Interviewer: The target is a DUF4440 domain-containing protein from Cytophagales, possibly just one domain of it.

Its sequence is: MPTTATSIRDEIRRANDTFEASFARGDSAAIARLYTDGGVVLPTGMEPIQGTAGIQAFWQGAMEMGIKQVKLKTREVEELEDTAIELGNYTLFAGNGQQIDQGKYMVVWKEQGGHWKLHQDIWNTNIPAAS

The starting design, a 94-residue minibinder, is: MSDDDREREIRRKFEKALDWYKKTGASMVNVTEYKFKEIFSEAARLGRKDLIRELLEELKENFDPRFKKNFEKLEDFVEDLLDDVDRGRRRRRR

Modelled complex:
């Protein structure tokens, strides 16, 4: 069986695939495990949320508000030794397939336990505030 | 499921959504807005205009003023639902 070196882009895509699949099945614990032990999410209007339990609770709440699917599209990845920086776009869907949000994100990735994991995760919507 | 059971479930969903909205500081207002529309639509399917008005007033009292326009759009949606309830009643009368 051939052995292929795994690129950081492949690892990030694989992790994002897992994020999307876990979200679709409502598995907030699986999502939280994709972050490093000291991982941080940075939602608009909140203090940073650090650590596995807080991150799980945040995504569980988002699922309960009706987000049933997340699509993540990587735009750029820059690898910097033990760190990678991903810039991408996200789309959120309700259970009826309706798009309910669209925006952009930046993720700082770190290697932990032989796997690339989300370390710092920030996003914001592209949808203008109602005027 | 009885109408009382459906009302109880609607109220539970509303309180949960409102609590999450307060905790997140409106950080995901688009997601929260979608959830409230879903809840009001459920109440409209019960024909419960009184329930819709009660919940809308409670939401108004708790909605972040920075997102007043988002609330106003939700009010417009609710007014359309109230009209639809009235149209459904007229169709049932001869």
């Amino acid at each position: 069986m051939p052995t292929t070196a795994t690129s950081i882009r492949d690892e990030i895509r694989r992790a994002n695939d897992t994020f999307e699949a876990s979200f679709a099945r409502g598995d907030s614990a699986a999502i939280a495990r994709l972050y490093t032990d000291g991982g941080v999410v940075l939602p608009t209007g909140m203090e940073p949320i650090q650590g596995t339990a807080g991150i799980q609770a945040f995504w569980q709440g988002a699922m309960e508000m009706g987000i049933k699917q997340v699509k993540l599209k990587t735009r750029e990845v820059e690898e910097l030794e033990d760190t990678a920086i991903e810039l991408g776009n996200y789309t959120l869907f309700a259970g009826n397939g309706q798009q309910i949000d669209q925006g952009k994100y930046m993720v700082v990735w770190k290697e932990q336990g032989g796997h690339w994991k989300l370390h710092q995760d920030i996003w914001n919507t592209n949808i203008p505030a109602a005027s | 499921m009885s109408d009382d059971d459906r009302e109880r479930e609607i109220r539970r969903k509303f309180e949960k959504a409102l609590d999450w909205y307060k905790k997140t500081g409106a950080s995901m207002v688009n997601v929260t807005e979608y959830k409230f529309k879903e809840i009001f639509s459920e109440a409209a399917r019960l024909g419960r205009k009184d329930l819709i008005r009660e919940l809308l007033e409670e939401l108004k009292e708790n909605f972040d003023p920075r997102f007043k326009k988002n609330f106003e759009k939700l009010e417009d949606f609710v007014e359309d639902l109230l009209d639809d309830v009235d149209r459904g009643r007229r169709r049932r009368r001869r």

How does it sit?

Designer: Its first two helices do most of the work. Binder residues Ala17, Trp20, Val31 and Lys35 gather around Met65 on a target helix, and Lys16 forms a salt bridge with the target's Glu64. The binder's Thr24 and Ser27 meet the target loop running from Thr44 to Met46, while Tyr34 lies against the target's Ala94 and Ile100. Lys69, in the binder's fourth helix, reaches the target's C-terminal tail. These structures and all effects on binding are a model's predictions, plausible but unmeasured.

Interviewer: What does the replacement Val31Ala do?

Designer: Predicted affinity is lower. Val31, in the second helix, nestles against the target's Met65 and Ile67, and with alanine the binder has no reliable placement. Valine's branched side chain probably fills a hydrophobic space that a lone methyl cannot.

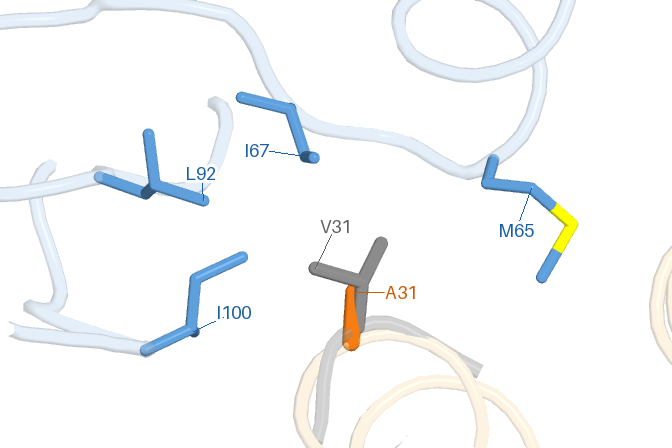
Val31Ala near target residues Met65, Ile67, Leu92 and Ile100, with the old side chain gray, the new one orange and the target's residues blue. Only one of the repeated predictions is pictured each time, with dashes for its possible hydrogen bonds; some don't hold up in repeat predictions, and the text doesn't count them.

Interviewer: And Lys69Arg?

Designer: It is predicted to be neutral. Lysine touches the target's Ala130 and Ser131, and arginine only Ala130. Either long, positive side chain seems to serve here, so the starting design remains the running best.

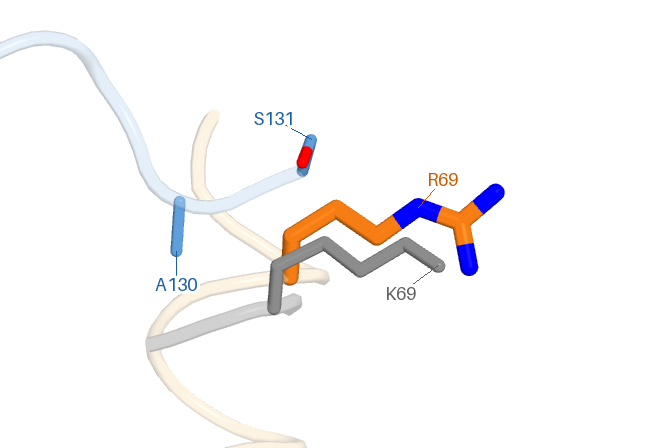
Lys69Arg beside the target's Ala130 and Ser131.

Interviewer: What about Val29Tyr?

Designer: This variant is a better predicted binder and becomes the running best. Val29, in the second helix, has no consistent contact with the target. Tyrosine reaches the target's Thr125 and Ala129 and hydrogen-bonds to the backbone of Ile127 and Ala129. The binder's Phe67 and Asn70 also gain contacts, with Ala129 and Ala130 respectively. The larger side chain appears to help hold the target's tail against the binder.

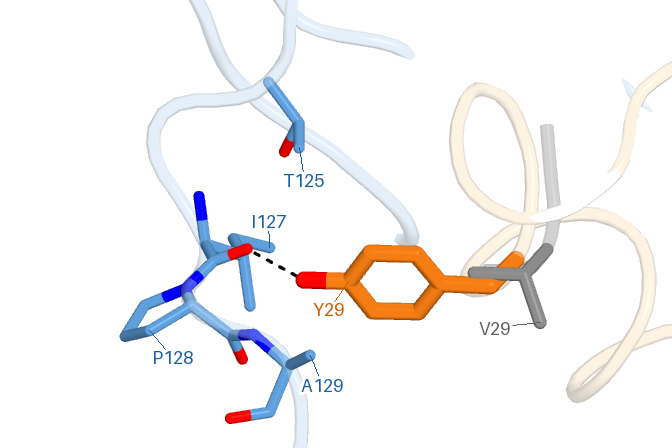
Val29Tyr with the target's Thr125, Ile127, Pro128 and Ala129.

Interviewer: How does Ser27Glu fare on top of that?

Designer: It is predicted to stabilize the complex, and it joins Tyr29 in the running best. Ser27, in the loop between the first two helices, touches the target's Thr44 and hydrogen-bonds to its backbone. Glutamate gives up that bond but lies along both Thr44 and Gly45. Elsewhere, the binder's Tyr29 trades Thr125 for Pro128, Thr32 meets Met65, and Lys35 bonds to the backbone of Glu64. The gain may come from this wider settling of the interface.

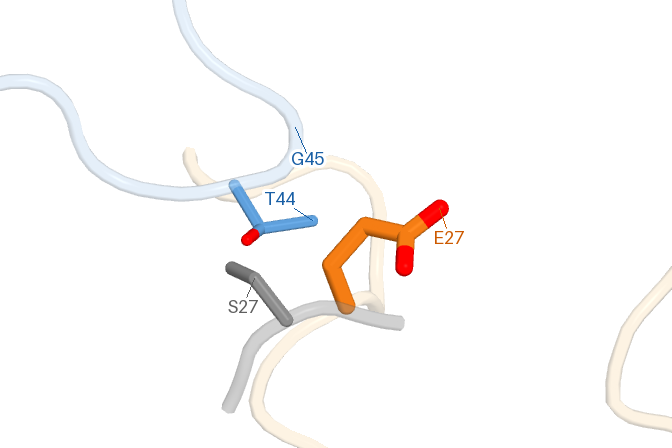
Ser27Glu next to the target's Thr44 and Gly45.

Interviewer: What happens with Glu27Leu and Asn30Ile together?

Designer: Predicted affinity is much lower, and the model cannot settle on a bound arrangement. In the running best, Glu27 rests on the target's Thr44 and Gly45. Asn30, in the second helix, hydrogen-bonds to the target's Asp101 and touches Ile127. Both new side chains are hydrophobic, and isoleucine's cannot make that bond, but either replacement could be responsible.

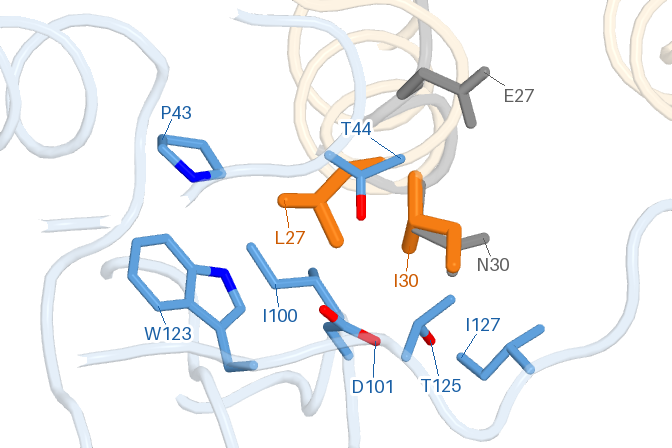
Glu27Leu and Asn30Ile among target residues including Thr44, Asp101, Thr125 and Ile127.

Interviewer: And Lys23Glu with Asn30Glu?

Designer: The pair is predicted to be strongly deleterious. Lys23, in the first helix, only grazes the target's Gly45 and Met46, whereas Asn30 has its bond to Asp101. The variant finds no dependable fit. Glutamate at 30 would bring a negative charge close to that aspartate, a plausible cause, though the charge reversal at 23 may contribute.

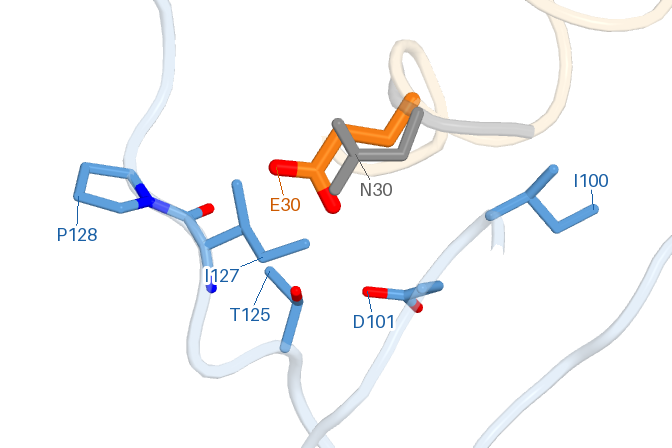
Asn30Glu, with the variant laid onto the earlier design's pose, near the target's Asp101, Thr125 and Ile127.

Interviewer: What of Asn30Trp with Asn70Thr?

Designer: That is a far poorer predicted binder, with no trustworthy position on the target. Tryptophan puts a bulky ring system where a small amide meets the target's Asp101. Threonine shortens a fourth-helix side chain at a position that hydrogen-bonds to the backbone of the target's Ala130. These variants all suggest that Asn30 matters, but each carries a second replacement, so none proves it.

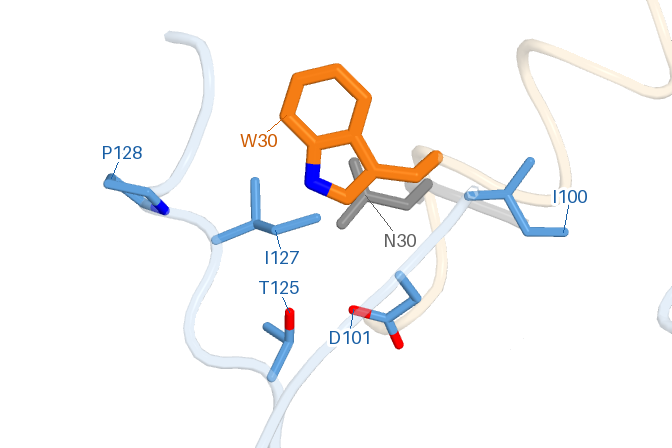
Asn30Trp with the target's Ile100, Asp101, Thr125, Ile127 and Pro128.

Interviewer: How about Ala17Val and Tyr29Asp?

Designer: Together they are predicted to destabilize the complex severely, leaving the binder's placement uncertain. Ala17, in the first helix, sits against the target's Met65, where valine might crowd it. Aspartate at 29 lacks the reach and the ring with which tyrosine engages the target's tail. The two effects cannot be separated.

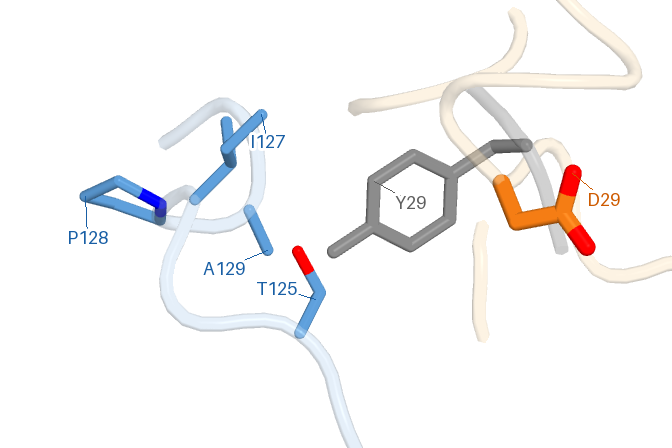
Tyr29Asp near the target's Thr125, Ile127, Pro128 and Ala129.

Interviewer: What does Tyr34Phe do?

Designer: Predicted affinity is essentially unchanged, and the running best keeps Tyr34. Phenylalanine preserves this second-helix position's contacts with the target's Ala94 and Ile100 and adds Gln98. The ring seems to do the work, with the hydroxyl dispensable.

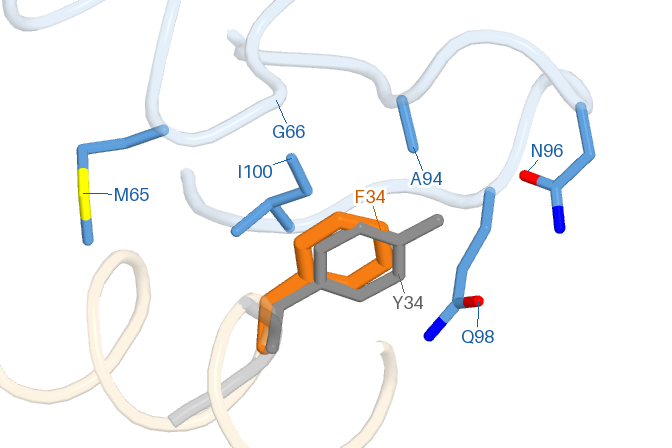
Tyr34Phe among target residues including Ala94, Gln98 and Ile100.

Interviewer: And Tyr29Ile?

Designer: It is predicted to be highly deleterious. Tyrosine lies against the target's Pro128 and Ala129 and bonds to the tail's backbone, while the isoleucine variant has no convincing bound structure. Since this replacement comes alone, it shows that a hydrophobic side chain is not enough at 29. Length, ring shape or hydrogen bonding is probably needed.

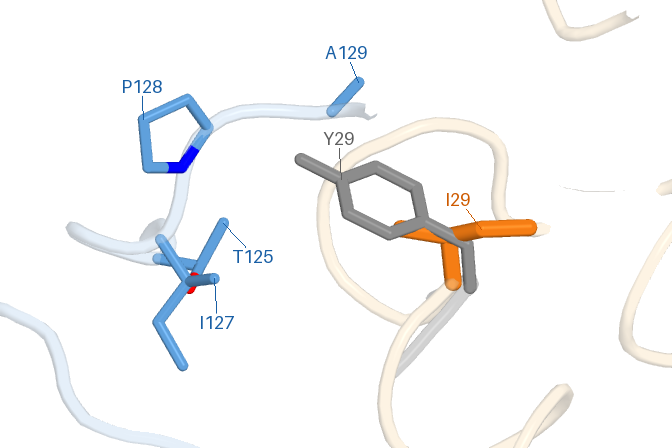
Tyr29Ile beside the target's Thr125, Ile127, Pro128 and Ala129.

Interviewer: What about Tyr29Phe with Asn70Asp?

Designer: Predicted affinity is far lower. Phe29 keeps no lasting contact with the target. Asp70 retains the bond to the backbone of the target's Ala130 but loses the close fit against it, and the binder's Thr32 leaves Met65. That points to tyrosine's hydroxyl as an anchor at 29, although the new charge at 70 could share the blame.

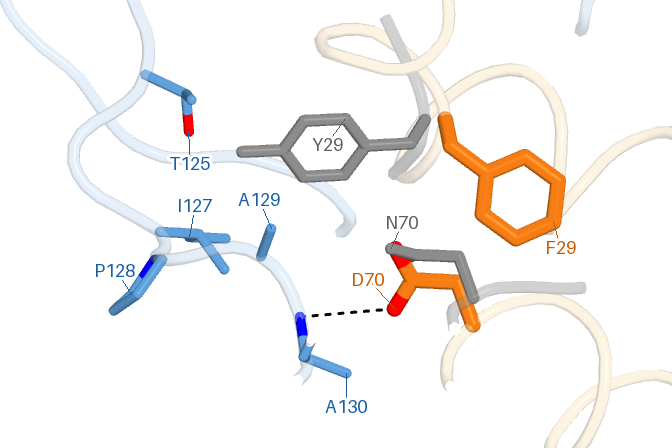
Tyr29Phe and Asn70Asp along the target's Thr125 and Ile127 through Ala130.

Interviewer: How does Thr32Phe fare?

Designer: It gives a much poorer predicted binder. Thr32, in the second helix, touches the target's Met65, and with phenylalanine the complex is no longer well defined. Methionine often welcomes an aromatic neighbour, but this one is already surrounded by binder side chains, so there may be no room.

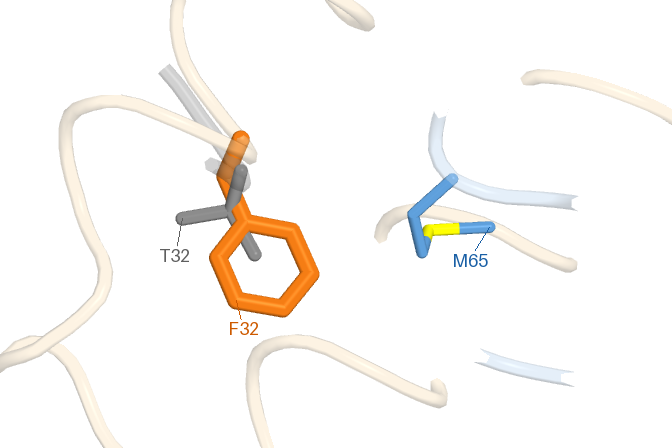
Thr32Phe next to the target's Met65.

Interviewer: And Tyr29Val with Lys35Tyr?

Designer: The combination is predicted to destabilize the complex greatly, and no clear binding arrangement emerges. Returning to valine removes the side chain that holds the target's tail. At 35, in the second helix, a rigid ring replaces a flexible lysine that lies along the target's Met65 and bonds to the backbone of Glu64. The starting design does dock with Val29, so Tyr35 may add to the damage, but it is not tested alone.

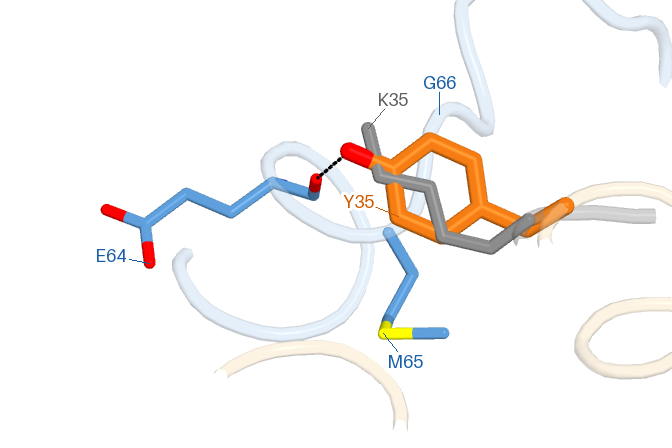
Lys35Tyr near the target's Glu64, Met65 and Gly66.

Interviewer: What happens with Tyr34Lys?

Designer: Predicted affinity is sharply lower. Tyrosine covers the target's Ala94 and Ile100, and with lysine the model cannot place the binder reliably. Given that phenylalanine is tolerated, this nonpolar patch seems to want a broad ring, which a slender, charged chain cannot imitate.

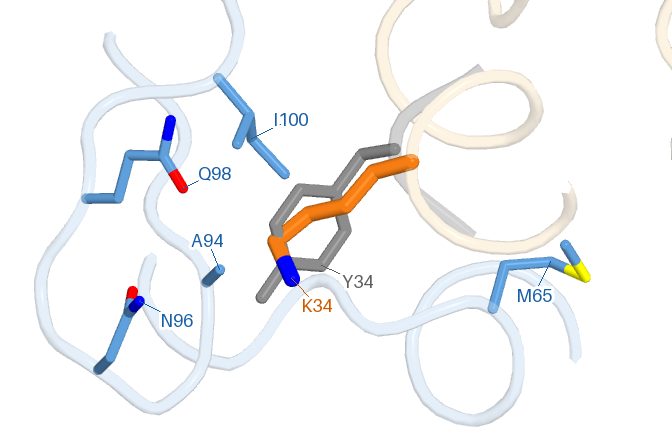
Tyr34Lys with target residues including Ala94, Gln98 and Ile100.

Interviewer: And Glu27Gln?

Designer: That is predicted to be strongly deleterious. Glutamine still touches the target's Thr44 but loses Gly45. The binder's Ala17 also parts from Met65, and Tyr29 loses both Pro128 and its bond to Ile127. The two side chains are nearly the same size, so the negative charge may matter. Glu27 shows no salt bridge with the target, however, and the contacts do not explain why it would.

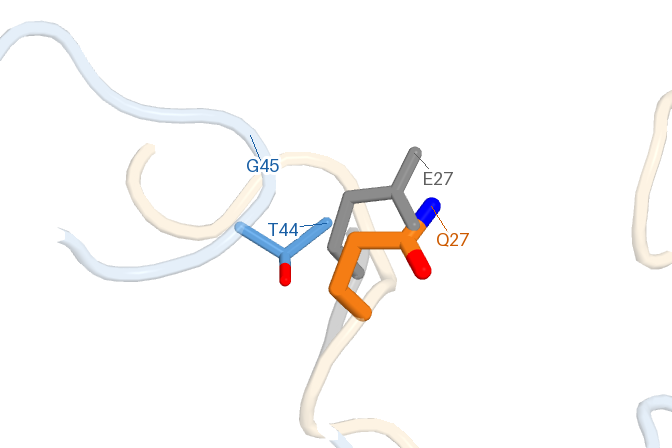
Glu27Gln beside the target's Thr44 and Gly45.

Interviewer: What about Trp20Phe with Lys35Arg?

Designer: Predicted affinity is higher, and both enter the running best. In the first helix, Phe20 keeps tryptophan's contacts with the target's Gly61, Ala62 and Met65, but not the one with Phe58 seen in the previous running best. Arg35, like lysine, lies along Met65 and bonds to the backbone of Glu64, while the binder's Thr32 loses touch with Met65. A smaller ring may fit the target helix more comfortably, or arginine may bond more favorably. The contacts do not account for the gain, and neither replacement can take the credit alone.

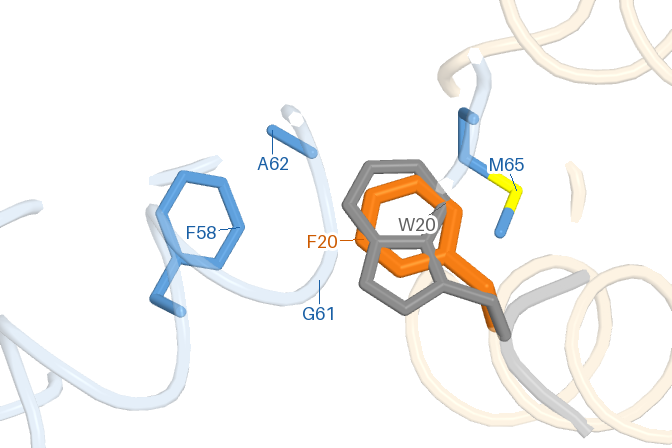
Trp20Phe against the target's Phe58, Gly61, Ala62 and Met65.

Interviewer: Which design is best overall?

Designer: The one carrying Trp20Phe, Ser27Glu, Val29Tyr and Lys35Arg. It is a far better predicted binder than the start, and its interface is modelled with confidence.

Its sequence is: MSDDDREREIRRKFEKALDFYKKTGAEMYNVTEYRFKEIFSEAARLGRKDLIRELLEELKENFDPRFKKNFEKLEDFVEDLLDDVDRGRRRRRR

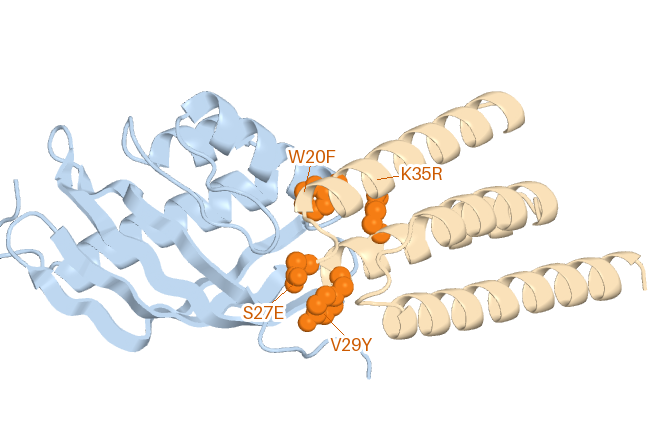
The whole final complex, with the target pale blue, the binder pale orange and the side chains that differ from the start as orange spheres.

Interviewer: So what does this target want from a binder?

Designer: The predictions favor a snug enclosure for the target's Met65, made of a small Ala17, an aromatic ring at 20, a branched hydrophobic Val31 and a long, positive side chain at 35. The best design pairs Phe20 with Arg35 and keeps Lys16 opposite the target's Glu64. They also favor tyrosine at binder position 29 to hold the backbone of the target's tail, glutamate at 27 against the target's Thr44 and Gly45, and tyrosine or phenylalanine at 34 over its Ala94 and Ile100. Asn30 and Asn70 look worth keeping for their hydrogen bonds, though that evidence comes from paired replacements, and position 69 accepts lysine or arginine.

On the same predictions, avoid shrinking Val31, putting a bulky ring at 32 or lysine at 34, giving up Tyr29, or swapping Glu27 even for its close relative glutamine.